The starting design is a nanobody that lies across a helix of its target, the ribosomal silencing factor RsfS from a Christensenellaceae bacterium.

Target sequence: MQKNDSSAVIKLAQHLFDRKAQQIELLKVSHLTILTDYLLIASGTNSLHVKALAEYIDSKAMELGFEIRRQEGYNEGRWVVLDYNYFVIHLFHPEDREYYRLDKLWEDGSNNVELYFLGEDKA

Starting nanobody: EVQLVESGGGLVQPGGSLRLSCAASGYTVSDLLVGWYRQAPGKGREFVAAISRLGMTEYADSVKGRFTISRDNSKNTVYLQMNSLRAEDTAVYYCAARSLYSGGPQYWGQGTQVTVSS

Predicted complex (target, then binder):
Amino acid sequence: MQKNDSSAVIKLAQHLFDRKAQQIELLKVSHLTILTDYLLIASGTNSLHVKALAEYIDSKAMELGFEIRRQEGYNEGRWVVLDYNYFVIHLFHPEDREYYRLDKLWEDGSNNVELYFLGEDKA
Amino acid sequence: EVQLVESGGGLVQPGGSLRLSCAASGYTVSDLLVGWYRQAPGKGREFVAAISRLGMTEYADSVKGRFTISRDNSKNTVYLQMNSLRAEDTAVYYCAARSLYSGGPQYWGQGTQVTVSS
Repeated sequence: MQKNDSSAVIKLAQHLFDRKAQQIELLKVSHLTILTDYLLIASGTNSLHVKALAEYIDSKAMELGFEIRRQEGYNEGRWVVLDYNYFVIHLFHPEDREYYRLDKLWEDGSNNVELYFLGEDKA
Repeated sequence: EVQLVESGGGLVQPGGSLRLSCAASGYTVSDLLVGWYRQAPGKGREFVAAISRLGMTEYADSVKGRFTISRDNSKNTVYLQMNSLRAEDTAVYYCAARSLYSGGPQYWGQGTQVTVSS
């Protein structure tokens, strides 16, 4: 598998940040499952924003050369899954983010990948 | 199922031009994210250009200013106009497409050979 490191996924996370996605987290999960190596999780502010983020980020993934394996949930804009094999992007409506707690399910205390651009938030 | 057929490849001298076509069937091309990739012998497949559903275009740095991606909805076809061709552009060129609306996998064409040689 080409480019299984975090660098491309971090670029995608930055693209989500630039488009005002909230609660962006990147988790390394290769030690927890064989299904993928990274989970990139973010929220939009409403369903239209979630759909816009999905379209934007998928076009950026294609630009980086990533073939999509599976995608779900785009039409409702509540929980969109974009599966690029060695990483999976999850985009949530804020209510669904709180309900499912996907990041809590997969984090293990040491597998968060630091995202340097989040430290620049002025609150 | 989306089917993609590339055409327009061939042999061309450096500095020349070719236009590649990617004809789609089984889905409306204006609802697809469509990209071109290329693969030279012994190398990995690399991104060349893409056009989004909304018409936004992206290009690899190596082809910016020389290649133009466009879409003709009446012919359900995406084009890659390649100008100022160089030897390093020699590759098999593949069209790929996917749709968030339908879900489903990414679809690939069979490829068309472009050879740039003196």

Residues are numbered sequentially along each chain, not by an antibody convention. The binder's L33, Y37, F47, A50 and R98 gather around the target's M62. Salt bridges join the binder's R53, E58 and R98 to the target's E55, K60 and D58, respectively. CDR3 reaches toward the target's Q71, Y74 and N75, while the binder's Q106 and W108 rest on the target's E67. All structures and outcomes here are computed predictions, unverified by experiment.

## Step 1: G35L

Carrying G35L, the complex is predicted to be far less stable than with the starting design. The binder's G35, in CDR1, only grazes the target's M62, and with leucine there the model finds no reliable pose. The position probably lacks room for a branched side chain.

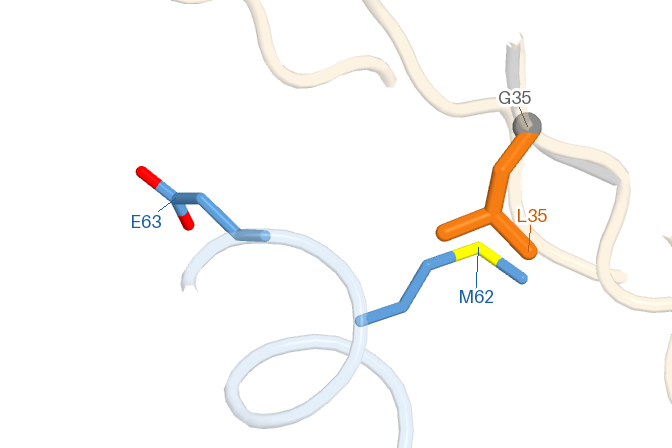
G35L is laid onto the earlier pose near the target's M62 and E63, with the old side chain gray, the new one orange and target residues blue. These views use one predicted model apiece and draw its polar contacts as dashes; the text goes by what most predictions agree on, which may be fewer bonds.

## Step 2: L33S and E58N

Together, L33S and E58N have an unfavorable predicted effect on binding. The binder's L33 covers the target's D58, S59 and M62, whereas serine reaches only M62. In CDR2, asparagine still lies against the target's E63 but loses glutamate's salt bridge to the target's K60. Either loss could outweigh removing the like charge beside E63.

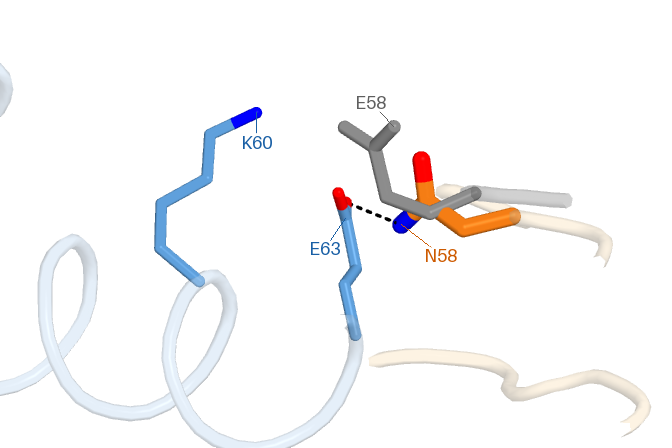
E58N is shown with the target's K60 and E63.

## Step 3: L54F and Y101E

The computed effect of L54F and Y101E on binding, judged against the running best, is an improvement. In CDR2, the binder's L54 has no consistent contact, but phenylalanine settles against the target's E55. In CDR3, glutamate keeps tyrosine's packing on the target's Y74 and its backbone hydrogen bond to the target's N75. The binder's R53 and L100 also gain packing, on the target's E55 and L82 respectively. The added contact may explain the gain, though neither replacement can claim it alone. Both are carried forward.

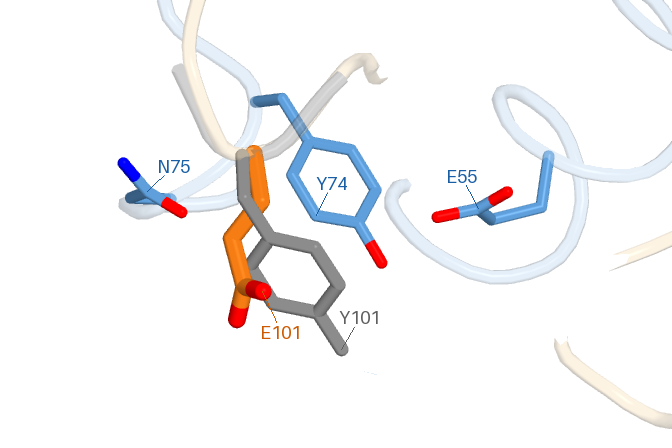
Y101E is shown with the target's E55, Y74 and N75.

## Step 4: L100S

In terms of predicted binding, L100S is a large setback from the running best. The binder's L100 nestles among the target's A54, E55, D58, Q71, Y74 and L82, and the serine variant has no dependable pose. A small polar side chain presumably leaves this space poorly filled.

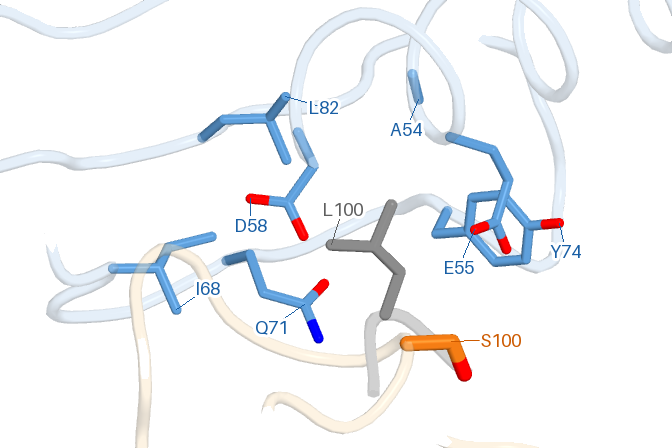
L100S is laid onto the earlier pose among target residues including A54, E55, D58, Q71, Y74 and L82.

## Step 5: Q106L

If Q106L is introduced, the prediction for binding is severe impairment. The binder's Q106, late in CDR3, rests on the target's E67, and with leucine the model cannot place the binder with confidence. A polar amide may suit this acidic neighbor better than a hydrocarbon does.

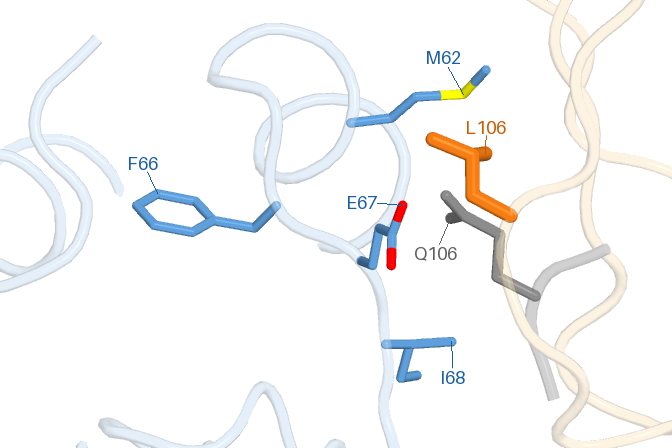
Q106L is shown with the target's M62, F66, E67 and I68.

## Step 6: A50L

With A50L, the modelled complex appears more stable than the running best. The binder's A50, in CDR2, now only brushes the target's M62, while leucine reaches the target's S59, M62 and E63. It seems to fill spare room over the helix with nonpolar surface, a good match for methionine. A50L joins the running best.

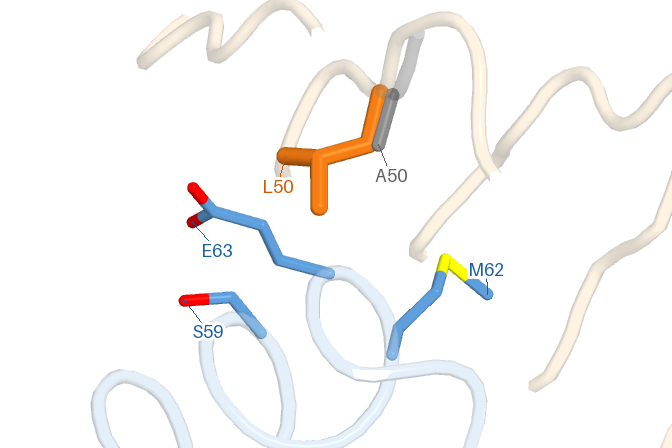
A50L is shown with the target's S59, M62 and E63.

## Step 7: Q106L

Tried with L50 in place, Q106L has a strongly unfavorable predicted effect on binding. Glutamine's contact with the target's E67 again gives way to an uncertain pose, so the extra packing on the helix does not appear to compensate.

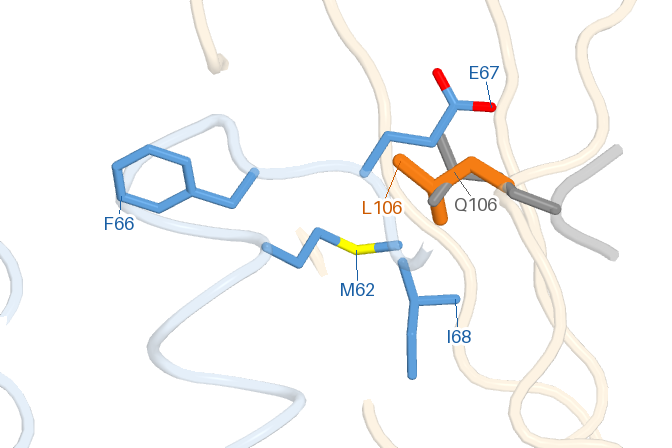
Q106L is laid onto the earlier pose near the target's M62, F66, E67 and I68.

## Step 8: V34N and E58M

The expected effect of V34N and E58M on binding is a large reduction. The binder's V34, in CDR1, makes only glancing contact with the target's M62, while the binder's E58 pairs with the target's K60. No trustworthy pose emerges. Methionine cannot form that salt bridge, and asparagine may disturb the nanobody's own packing, but their effects cannot be separated.

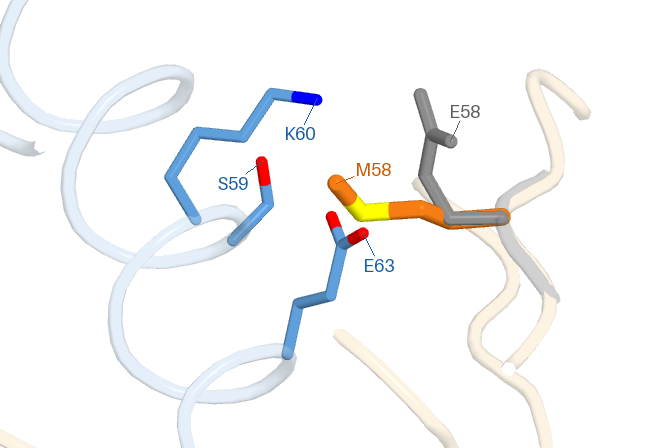
E58M is laid onto the earlier pose beside the target's S59, K60 and E63.

## Step 9: R98E

For predicted binding, R98E falls far behind the running best. The binder's R98, in CDR3, forms a salt bridge with the target's D58, hydrogen-bonds to the backbone of the target's D58 and F66, and lies against the target's M62 and I68. Glutamate cannot donate those bonds and would bring negative charge toward D58, which likely explains why no convincing pose remains.

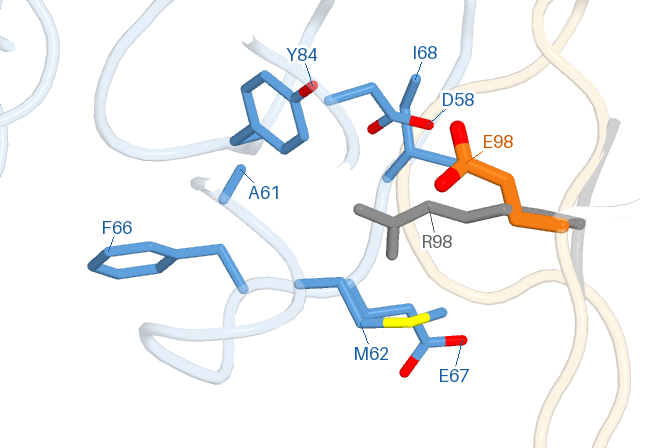
R98E is laid onto the earlier pose among target residues including D58, M62, F66 and I68.

## Step 10: L50F

If L50F is introduced, binding is expected to suffer badly. The binder's L50 fits against the target's S59, M62 and E63, but phenylalanine yields no reliable pose. Since leucine outperforms alanine here, the space seems to take a medium side chain but not a rigid ring.

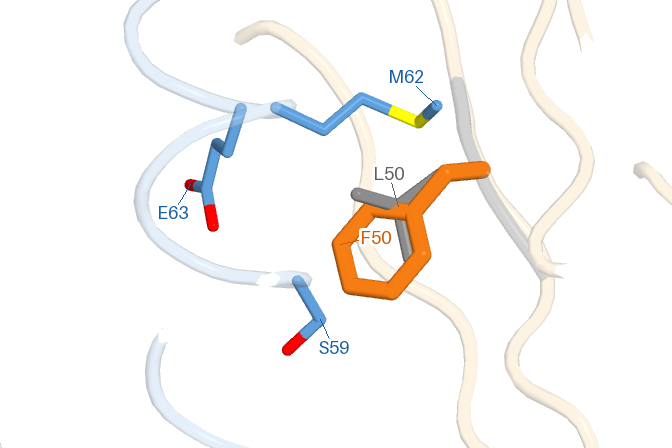
L50F is laid onto the earlier pose beside the target's S59, M62 and E63.

## Step 11: E101H and G103S

Carrying E101H and G103S, the modelled complex appears much less stable than the running best. The binder's E101 contacts the target's Y74 and N75, and its G103 skims the target's Q71. The variant's placement is uncertain. Losing glycine may restrict the shape of CDR3, although histidine could equally be responsible.

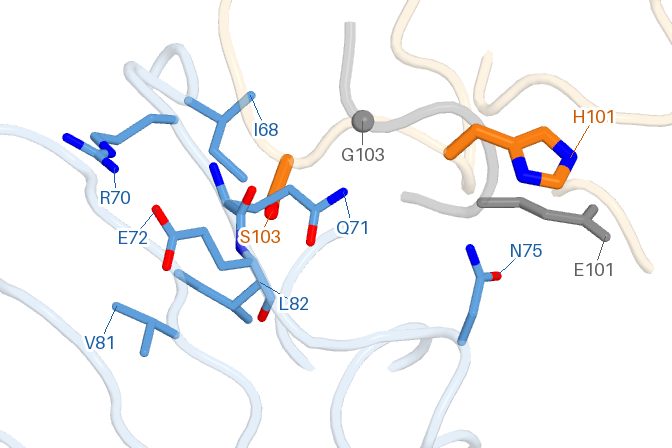
E101H and G103S are laid onto the earlier pose near target residues including Q71, E72 and N75.

## Step 12: P105E

P105E has a favorable predicted effect on binding. Neither proline nor glutamate at this CDR3 position keeps steady contact with the target, and the binder's L100 actually loses its packing on the target's Q71. The contacts do not explain the gain, though removing proline might let the loop relax. P105E is carried forward.

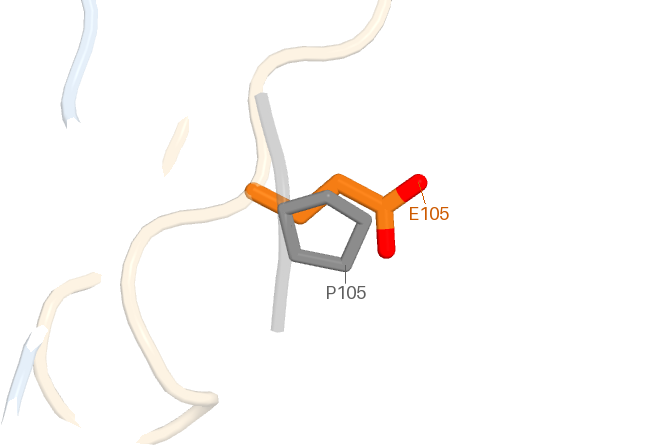
P105E is shown with no target residue close enough to draw.

## Step 13: L100S

The computed effect of L100S on binding, judged against the running best that now includes E105, is a reduction. This time a pose holds. Serine keeps the contact with the target's Y74 and the backbone hydrogen bond to the target's Q71, and adds one to the target's N75, but loses leucine's packing on the target's A54, E55 and D58.

Elsewhere, the binder's R53 and E101 gain backbone hydrogen bonds and its S102 meets the target's E72, while its M56 and E101 lose packing on the target's Y56 and Y74. The new contacts apparently cannot make up for the lost packing.

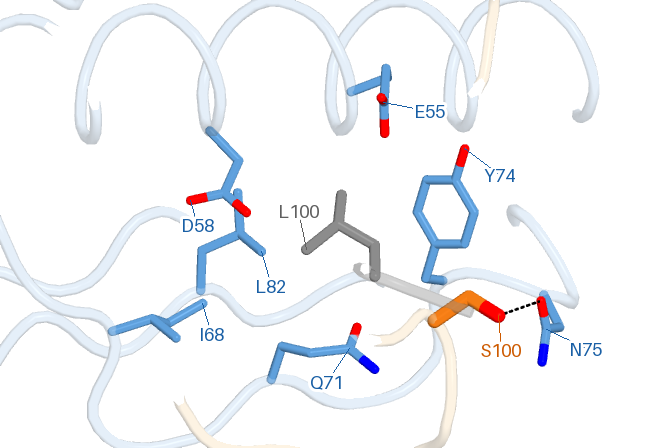
L100S is shown with target residues including E55, D58, Q71, Y74 and N75.

## Step 14: F54Y

In terms of predicted binding, F54Y is neither a clear gain nor a clear loss. Both rings lie against the target's E55, and the hydroxyl seems to add little. The running best keeps phenylalanine.

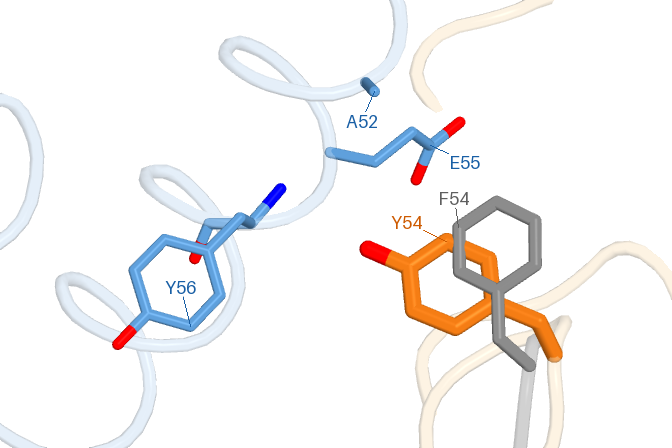
F54Y is shown with the target's A52, E55 and Y56.

## Step 15: L33R

If L33R is introduced, the forecast for binding is major impairment. The binder's L33 spans the target's D58, S59 and M62, and arginine leaves the model without a settled pose. Despite the nearby acidic D58, this spot seems to prefer a compact nonpolar side chain, consistent with the decline when serine is tried alongside E58N.

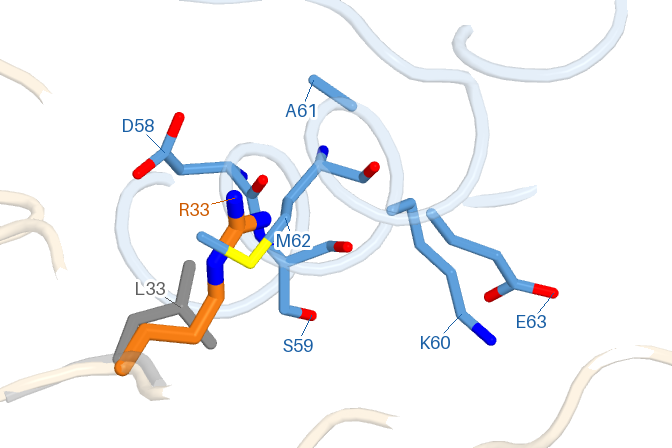
L33R is laid onto the earlier pose near target residues including D58, S59 and M62.

## Step 16: G103Y and Q106Y

With G103Y and Q106Y, the complex is predicted to be far less stable than the running best. The binder's G103 lightly touches the target's I68 and Q71, and its Q106 rests on the target's E67. No credible pose is found with the tyrosines. They may crowd the loop against the target, but neither can be singled out.

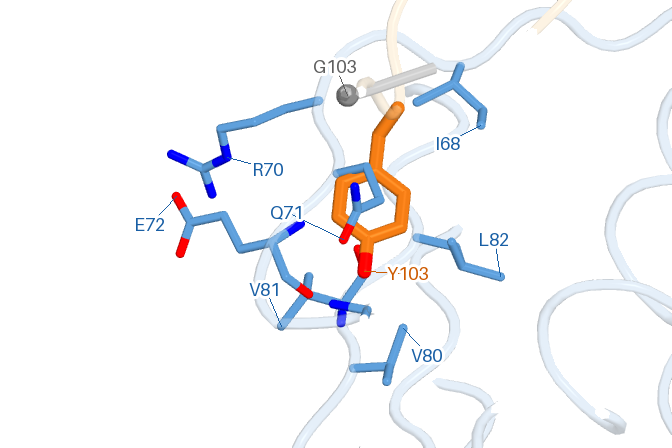
G103Y is laid onto the earlier pose near target residues including I68, Q71 and Y74.

## What the predictions favor

The best design overall comes from step 12 and carries A50L, L54F, Y101E and P105E. It is predicted to bind far better than the starting design, with a confidently modelled interface.

Final nanobody: EVQLVESGGGLVQPGGSLRLSCAASGYTVSDLLVGWYRQAPGKGREFVALISRFGMTEYADSVKGRFTISRDNSKNTVYLQMNSLRAEDTAVYYCAARSLESGGEQYWGQGTQVTVSS

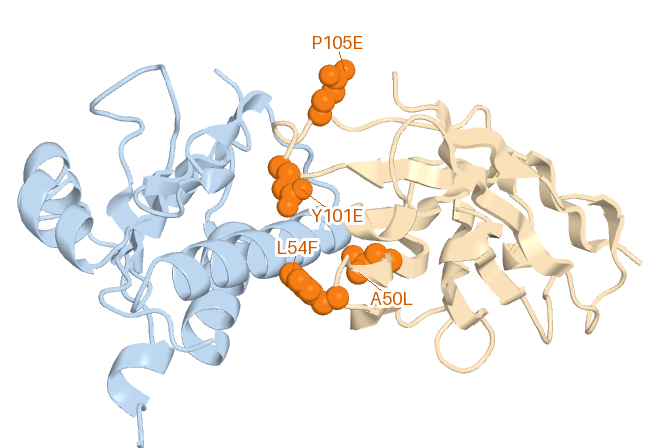
The final complex shows the target in pale blue, the binder in pale orange and the side chains that differ from the start as orange spheres.

The predictions favor closely fitted nonpolar side chains over the target's helix: leucine at binder positions 33 and 50 around the target's M62, and at 100 between the helix and the target's Y74. At binder position 54, phenylalanine and tyrosine serve about equally against the target's E55.

They also favor the binder's R98 facing the target's D58 and nearby backbone, and its Q106 beside the target's E67. Keeping the binder's E58 opposite the target's K60 and glycine at binder position 103 looks prudent, though both are changed only in paired replacements. Glutamate is favored at binder position 105, for reasons the contacts leave open.

On the binder, the predictions argue against leucine at 35 or 106, phenylalanine at 50, arginine at 33, charge reversal at 98 and serine at 100.